# A nanobody against an Imm50 family immunity protein

The surface covered by this nanobody lay across several strands and adjoining loops of an Imm50 family immunity protein from Comamonadaceae. It mixed exposed hydrophobic side chains with charged ones.

Target sequence: MVEVAKNWLEILTDGSAAVKAIYGDLVPKLNNLEFHELIVHQDGPRVSLRFDLAEFPSQPPKKWLIAGANKVQISLMLVSVCDLKICGIKTDAKIDLNIERRGGCINAWGGCDGFDFSLQAEFLMLNSISAYRDDIM

Starting binder: QVQLQESGGGLVQSGGSLRLSCAASRNNSGFRLTGWYRQAPGNQRELVASIISKNQVIYVDSVKGRFTISRDIAENTVYLQMNSLNPEDTAVYYCKGTEYRRGKREPYWGKGTQVTVSS

Modelled complex:
Amino acid sequence: MVEVAKNWLEILTDGSAAVKAIYGDLVPKLNNLEFHELIVHQDGPRVSLRFDLAEFPSQPPKKWLIAGANKVQISLMLVSVCDLKICGIKTDAKIDLNIERRGGCINAWGGCDGFDFSLQAEFLMLNSISAYRDDIM
Amino acid sequence: QVQLQESGGGLVQSGGSLRLSCAASRNNSGFRLTGWYRQAPGNQRELVASIISKNQVIYVDSVKGRFTISRDIAENTVYLQMNSLNPEDTAVYYCKGTEYRRGKREPYWGKGTQVTVSS
């Protein structure tokens, strides 16, 4: 039996502690993400996904408050990728991202009208988590 | 077919060091030695360290700063230097290779080498 979609932080091989330090017990949702970047690296092969989370932490790091940050950006890395499919392309994409693990295989897929992708990977890791101020919304 | 041969396991006291090696029998196109895993009795096999690109590796938190993975491409060998060992590191250690062929990813596993860390 395949389990229903899970907490993506539990799938991370590396980086879950950094997200938990910022969001505490809240697992930020991967819905309605402002999607910025999909990069395919033949070296690996790896796929990087960069996007803004929809949720800002309730108790953010002090330096984020001092800088006036209002957006949290995440870069995720899918490692040892196969079965990569990308259909369409658009600017200003808001996507839902789904990640689930079945045994040693991670399935990741996401998209919106006019843009979607899917892939399989061995590992999921956090490349970066940062905050910035977006004055032009 | 590619065969993987591990060596360097054994019994060591807590605080000690071991260096594991894993050699592949052939250098097939699309094959790479990628990492080390371990399995303690009653547990699932778990990742220890993986080479994920030319210049990037990952480690599980429990071994960061203590273990170092490296690879010698010319000798078709992957290594795991294990320092500051503790009894929780006791396990059978397996090396892993990965082959991409016709768009599919196939794993290759070594037979394993026992590492036992006494207190």

All structures and binding outcomes described here were computed, not measured. Numbering is sequential along each chain and follows no antibody scheme.

## Mutant 1

Modelled with the target, the mutant with alanine in place of Ser50 and tyrosine in place of Arg105 seemed a weaker binder than the starting design. In CDR2, Ala50 still met target Phe123. In CDR3, Tyr105 kept target Cys82 but lost arginine's contact with target Glu122 and its hydrogen bond to the Ser80 backbone. Binder Tyr100 also lost its hydrogen bonds to the target backbone.

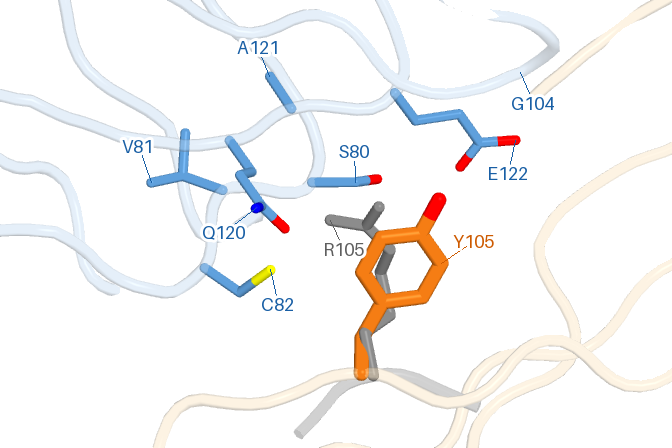
Tyrosine (orange) in place of binder Arg105 (gray), with target residues including Ser80, Cys82 and Glu122 (blue). Only one of the repeated predictions is pictured each time, with dashes for its possible hydrogen bonds; a bond that most other predictions lack is treated as absent in the text.

## Mutant 2

In predicted binding, glycine in place of Arg32, aspartate in place of Ser50 and isoleucine in place of Thr98 made the binder far inferior to the running best. Positions 32 and 98 at most grazed the target. Asp50 put a carboxylate against target Phe123, plausibly a poor match, and binder Lys64 lost its salt bridge to target Asp14.

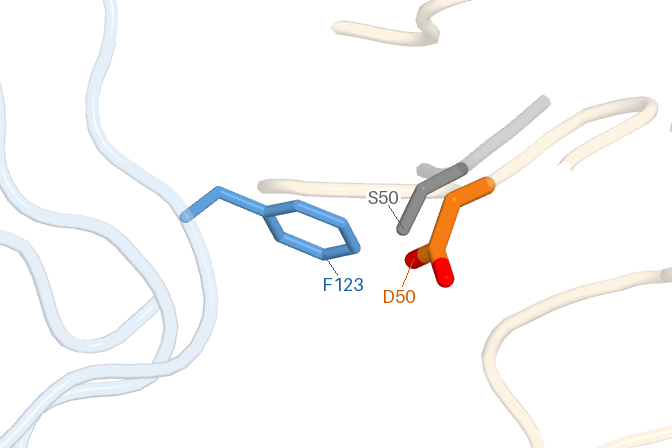
Aspartate in place of Ser50, beside target Phe123.

## Mutant 3

With valine in place of Ile52, tyrosine in place of Gln56 and phenylalanine in place of Arg105, the computed interaction lost strength against the running best. The binder shifted. Tyr56 lay against target Arg46 and Val79, but Phe105 found no steady partner to replace those of arginine.

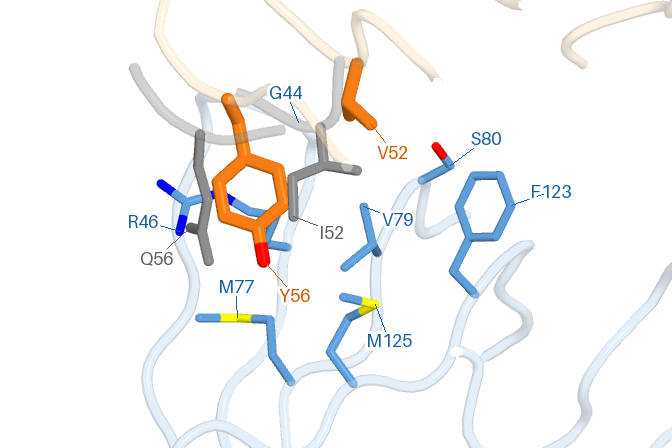
Valine and tyrosine in place of Ile52 and Gln56, near target Arg46 and Val79.

## Mutant 4

The mutant with arginine in place of Ser53 and leucine in place of Gln56 appeared a weaker binder in the modelled complex. Arg53 brought positive charge close to target Arg46, suggesting repulsion. Leu56 reached target Met125, while binder Lys54 lost its backbone hydrogen bond to target Asp43.

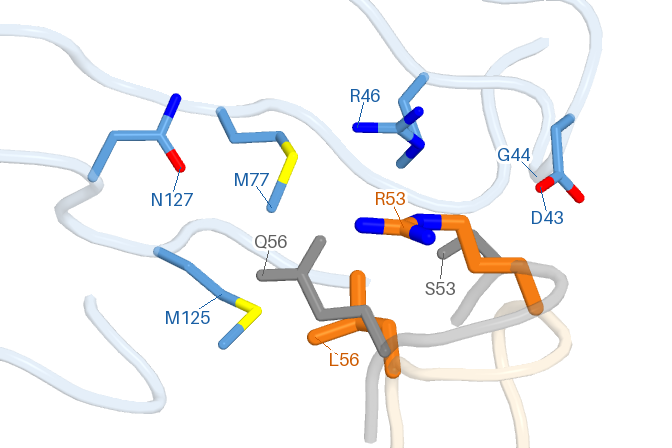
Arginine and leucine in place of Ser53 and Gln56, near target Asp43, Arg46 and Met125.

## Mutant 5

Aspartate in place of Ser50, leucine in place of Ile58 and alanine in place of Tyr100 left predicted binding inferior to the running best. Leu58 preserved isoleucine's contacts, but Asp50 approached the like charge of target Glu122. Ala100 gave up tyrosine's packing against target Pro45 and Val81, along with both hydrogen bonds.

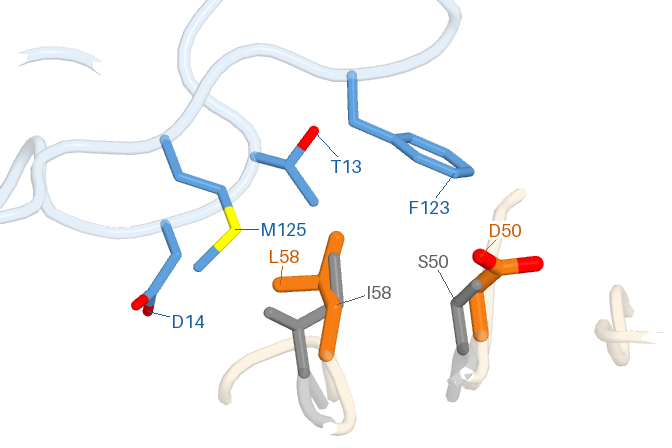
Leucine and aspartate in place of Ile58 and Ser50, near target Phe123 and Met125.

## Mutant 6

With glycine in place of Ser50 and arginine in place of Ile58, the predicted interaction weakened. Arg58 formed a salt bridge to target Asp14 and a hydrogen bond to target Asn127. Both positions, however, let go of target Phe123, and the polar gains apparently did not compensate.

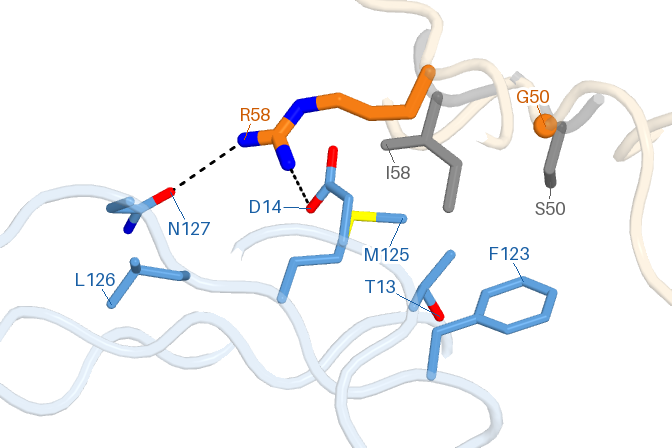
Arginine and glycine in place of Ile58 and Ser50, near target Asp14, Phe123 and Asn127.

## Mutant 7

Modelled with leucine in place of Ile52, methionine in place of Ile58 and tyrosine in place of Arg105, the nanobody seemed a much weaker binder. The isoleucines had covered target Val79, Phe123 and Met125. The mutant could not be placed reliably, so its contacts offered no explanation.

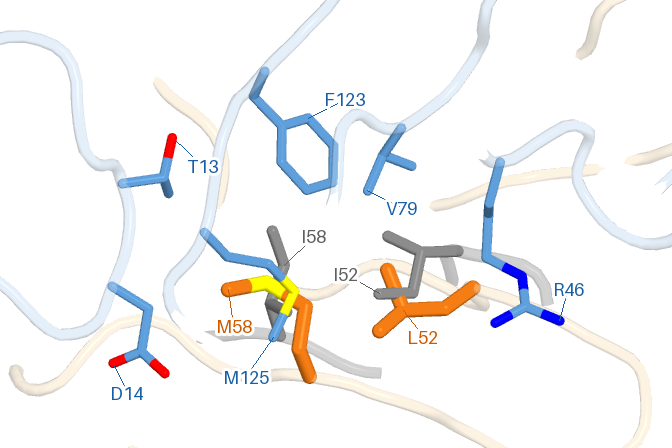
Leucine and methionine in place of Ile52 and Ile58, with target Val79, Phe123 and Met125.

## Mutant 8

In computed binding, threonine in place of Arg32, asparagine in place of Ile52 and lysine in place of Arg105 put the design far below the running best. No dependable complex emerged. Asparagine may have suited isoleucine's hydrophobic site poorly, and lysine keeps arginine's charge without its flat hydrogen-bonding group.

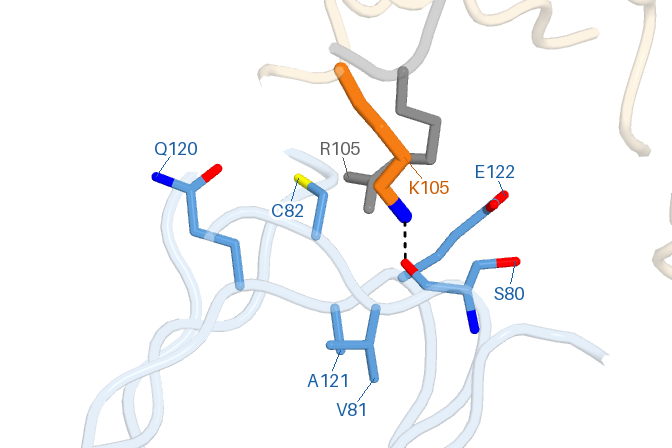
Lysine in place of Arg105, with target Ser80, Cys82 and Glu122.

## Mutant 9

With valine in place of Ile52, glycine in place of Ser53 and tyrosine in place of Gln56, the predicted interaction gained strength over the running best. Glutamine had only brushed target Arg46, whereas tyrosine rested on both Arg46 and Val79, partners well suited to an aromatic ring. Val52 kept target Val79, and Gly53 made little contact.

Mutant 3 had shared Val52 and Tyr56, so adding Gly53, retaining Arg105, or both presumably made the difference. All three mutations were carried forward.

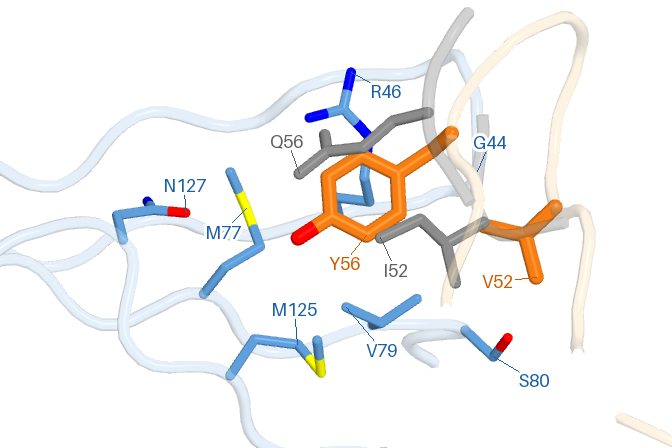
Valine and tyrosine in place of Ile52 and Gln56, near target Arg46, Met77 and Val79.

## Mutant 10

The mutant with lysine in place of Arg32 and isoleucine in place of Val57 seemed, when modelled, to bind about as well as the new running best. Neither position engaged the target steadily before or after, and neither mutation was kept.

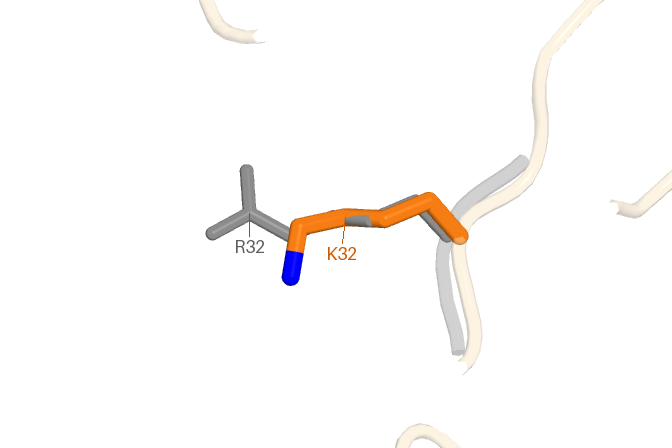
Lysine in place of Arg32, with no target residue near enough to draw.

## Mutant 11

Valine in place of Ser50 and arginine in place of Ile58 made expected binding inferior to the running best. Val50 still touched target Phe123, but Arg58 retained only target Met125, losing Val79 and Phe123. As in mutant 6, a charged side chain seemed ill suited to this hydrophobic patch.

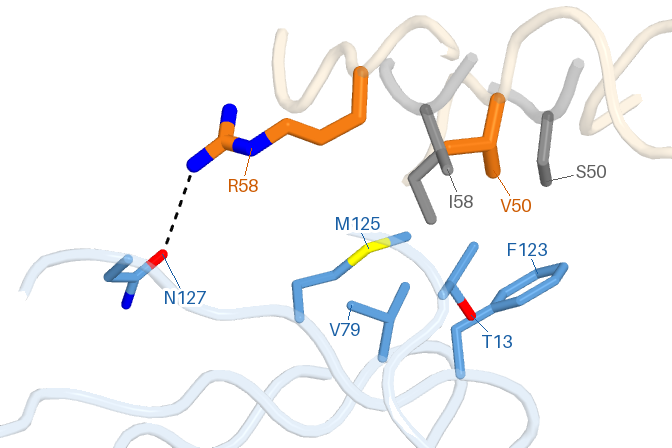
Arginine and valine in place of Ile58 and Ser50, near target Val79, Phe123 and Met125.

## Mutant 12

With alanine in place of Tyr56, aspartate in place of Ile58 and leucine in place of Arg105, the computed interaction lost much of its strength. Three contacting side chains changed together, and without a trustworthy binding geometry the loss could not be apportioned.

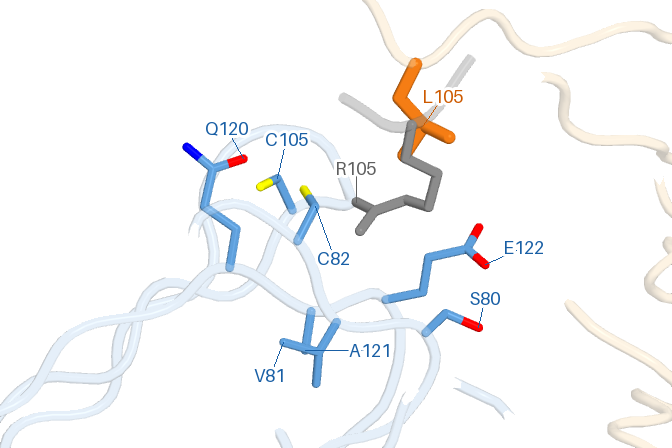
Leucine in place of Arg105, overlaid on the earlier pose, with target Ser80, Cys82 and Glu122.

## Mutant 13

Modelled with lysine in place of Arg32, histidine in place of Asn55 and serine in place of Thr98, the binder appeared weaker. His55 gained a backbone hydrogen bond to target Asp43, while positions 32 and 98 remained unengaged. Binder Tyr100 lost its hydrogen bonds to target Ser80 and Val81, possibly an indirect cost.

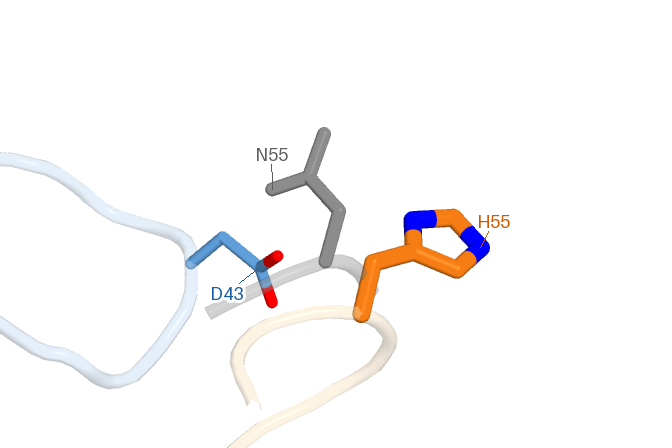
Histidine in place of Asn55, beside target Asp43.

## Mutant 14

In predicted binding, asparagine in place of Tyr56 and arginine in place of Lys104 made the design far inferior to the running best. Asn56 only skimmed target Asp43 and Arg46, and binder Tyr100 again lost its hydrogen bonds. Since Lys104 had made scant contact, removing the ring was the likelier cause.

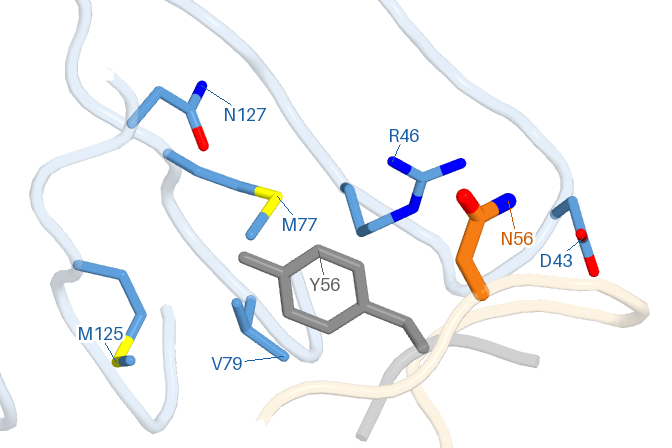
Asparagine in place of Tyr56, near target Asp43, Arg46 and Val79.

## Mutant 15

With alanine in place of Ile58, arginine in place of Gly103 and threonine in place of Arg105, the modelled interaction weakened sharply. Shortening two contacting side chains may have contributed, but the complex was too uncertain to interpret.

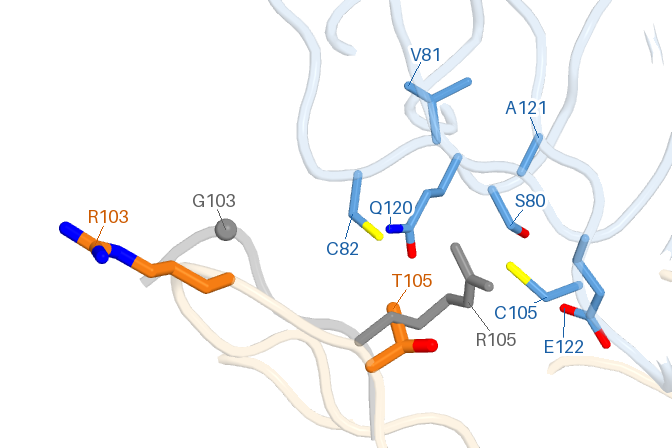
Threonine and arginine in place of Arg105 and Gly103, with target Cys82 and Glu122.

## Mutant 16

The mutant with threonine in place of Val52, tryptophan in place of Gly103 and methionine in place of Arg105 was modelled as a far weaker binder. Thr52 traded packing against target Val79 for a hydrogen bond to target Asp43. Bulky Trp103 added almost no contact, and Met105 touched only target Ser80, without arginine's hydrogen bond.

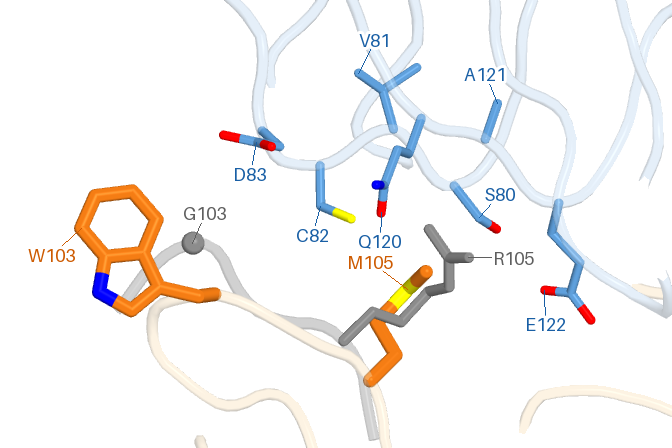
Methionine and tryptophan in place of Arg105 and Gly103, near target Ser80, Cys82 and Asp83.

## Mutant 17

Isoleucines in place of Thr98 and Gly103, with tyrosine in place of Arg105, left predicted binding far below the running best. In a shifted pose, Ile103 occupied arginine's former site at target Cys82 and Glu122, while Tyr105 lay against target Val2. Binder Lys64 lost its salt bridge and Tyr100 part of its hold, perhaps outweighing the new packing.

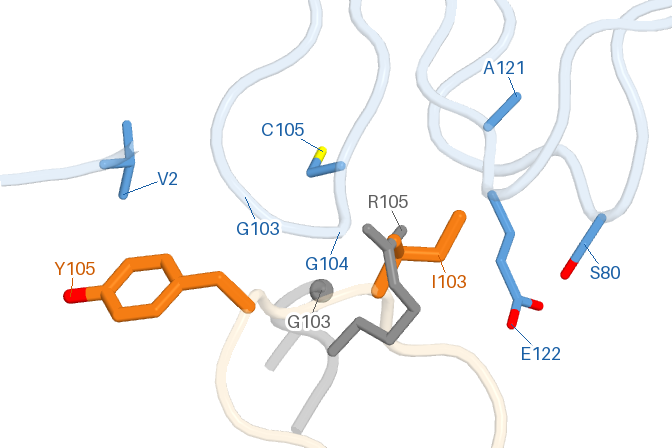
Tyrosine and isoleucine in place of binder Arg105 and Gly103, near target Val2 and Glu122, with the old binder overlaid on the new pose.

## Mutant 18

With threonine in place of Leu33 and phenylalanine in place of Arg105, the computed interaction gained strength over the running best. In CDR1, where leucine had lacked a steady partner, Thr33 hydrogen-bonded to target Glu122. Phe105 settled against target Cys82, Cys105, Gln120, Ala121 and Glu122. The binder shifted, its Arg32 bonding to the backbone of target Val81 and its Ser50 leaving target Phe123.

Phe105 had found no steady partner in mutant 3, so its fit probably depended on the surrounding sequence and pose. Both mutations were kept.

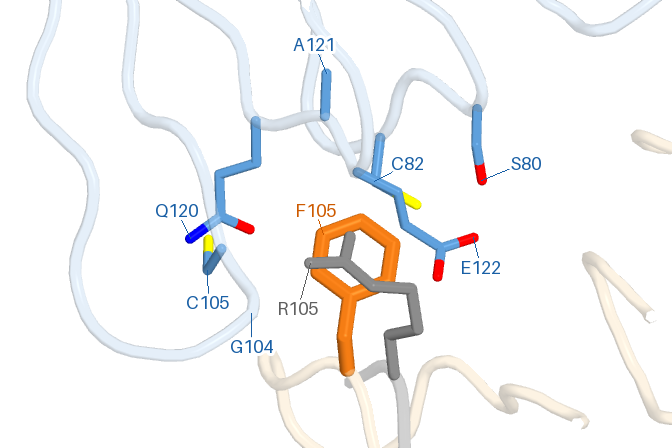
Phenylalanine in place of Arg105, near target Cys82, Cys105 and Glu122, with the old binder overlaid on the new pose.

## The final design

Mutant 18 was the best overall, predicted to bind far better than the start, with a confidently modelled interface. It carried Thr33, Val52, Gly53, Tyr56 and Phe105.

Final binder: QVQLQESGGGLVQSGGSLRLSCAASRNNSGFRTTGWYRQAPGNQRELVASIVGKNYVIYVDSVKGRFTISRDIAENTVYLQMNSLNPEDTAVYYCKGTEYRRGKFEPYWGKGTQVTVSS

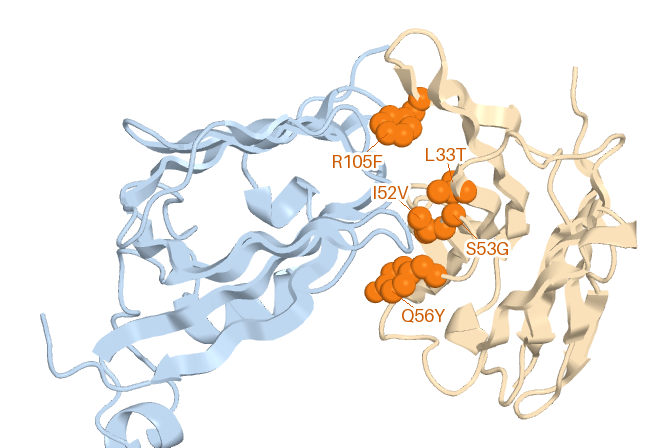
The final complex, with the target pale blue, the binder pale orange and the mutated side chains as orange spheres.

## What the target wanted

The predictions favored hydrophobic cover for target Met77, Val79, Phe123 and Met125, supplied by aliphatic side chains at binder positions 47, 52 and 58 and tyrosine at 56, which also met target Arg46. Around target Cys82 they favored the rings of binder Tyr100 and Phe105, the latter only in the design carrying Thr33. Small hydroxyl-bearing residues, binder Thr33 and Thr98, gave target Glu122 its hydrogen bonds.

Because mutations always came in groups, individual penalties remained inferences. The predictions disfavored designs with aspartate at binder position 50, arginine at 53, polar residues at 52, charge at 58, bulk at 103, or small side chains replacing the tyrosines at 56 and 100.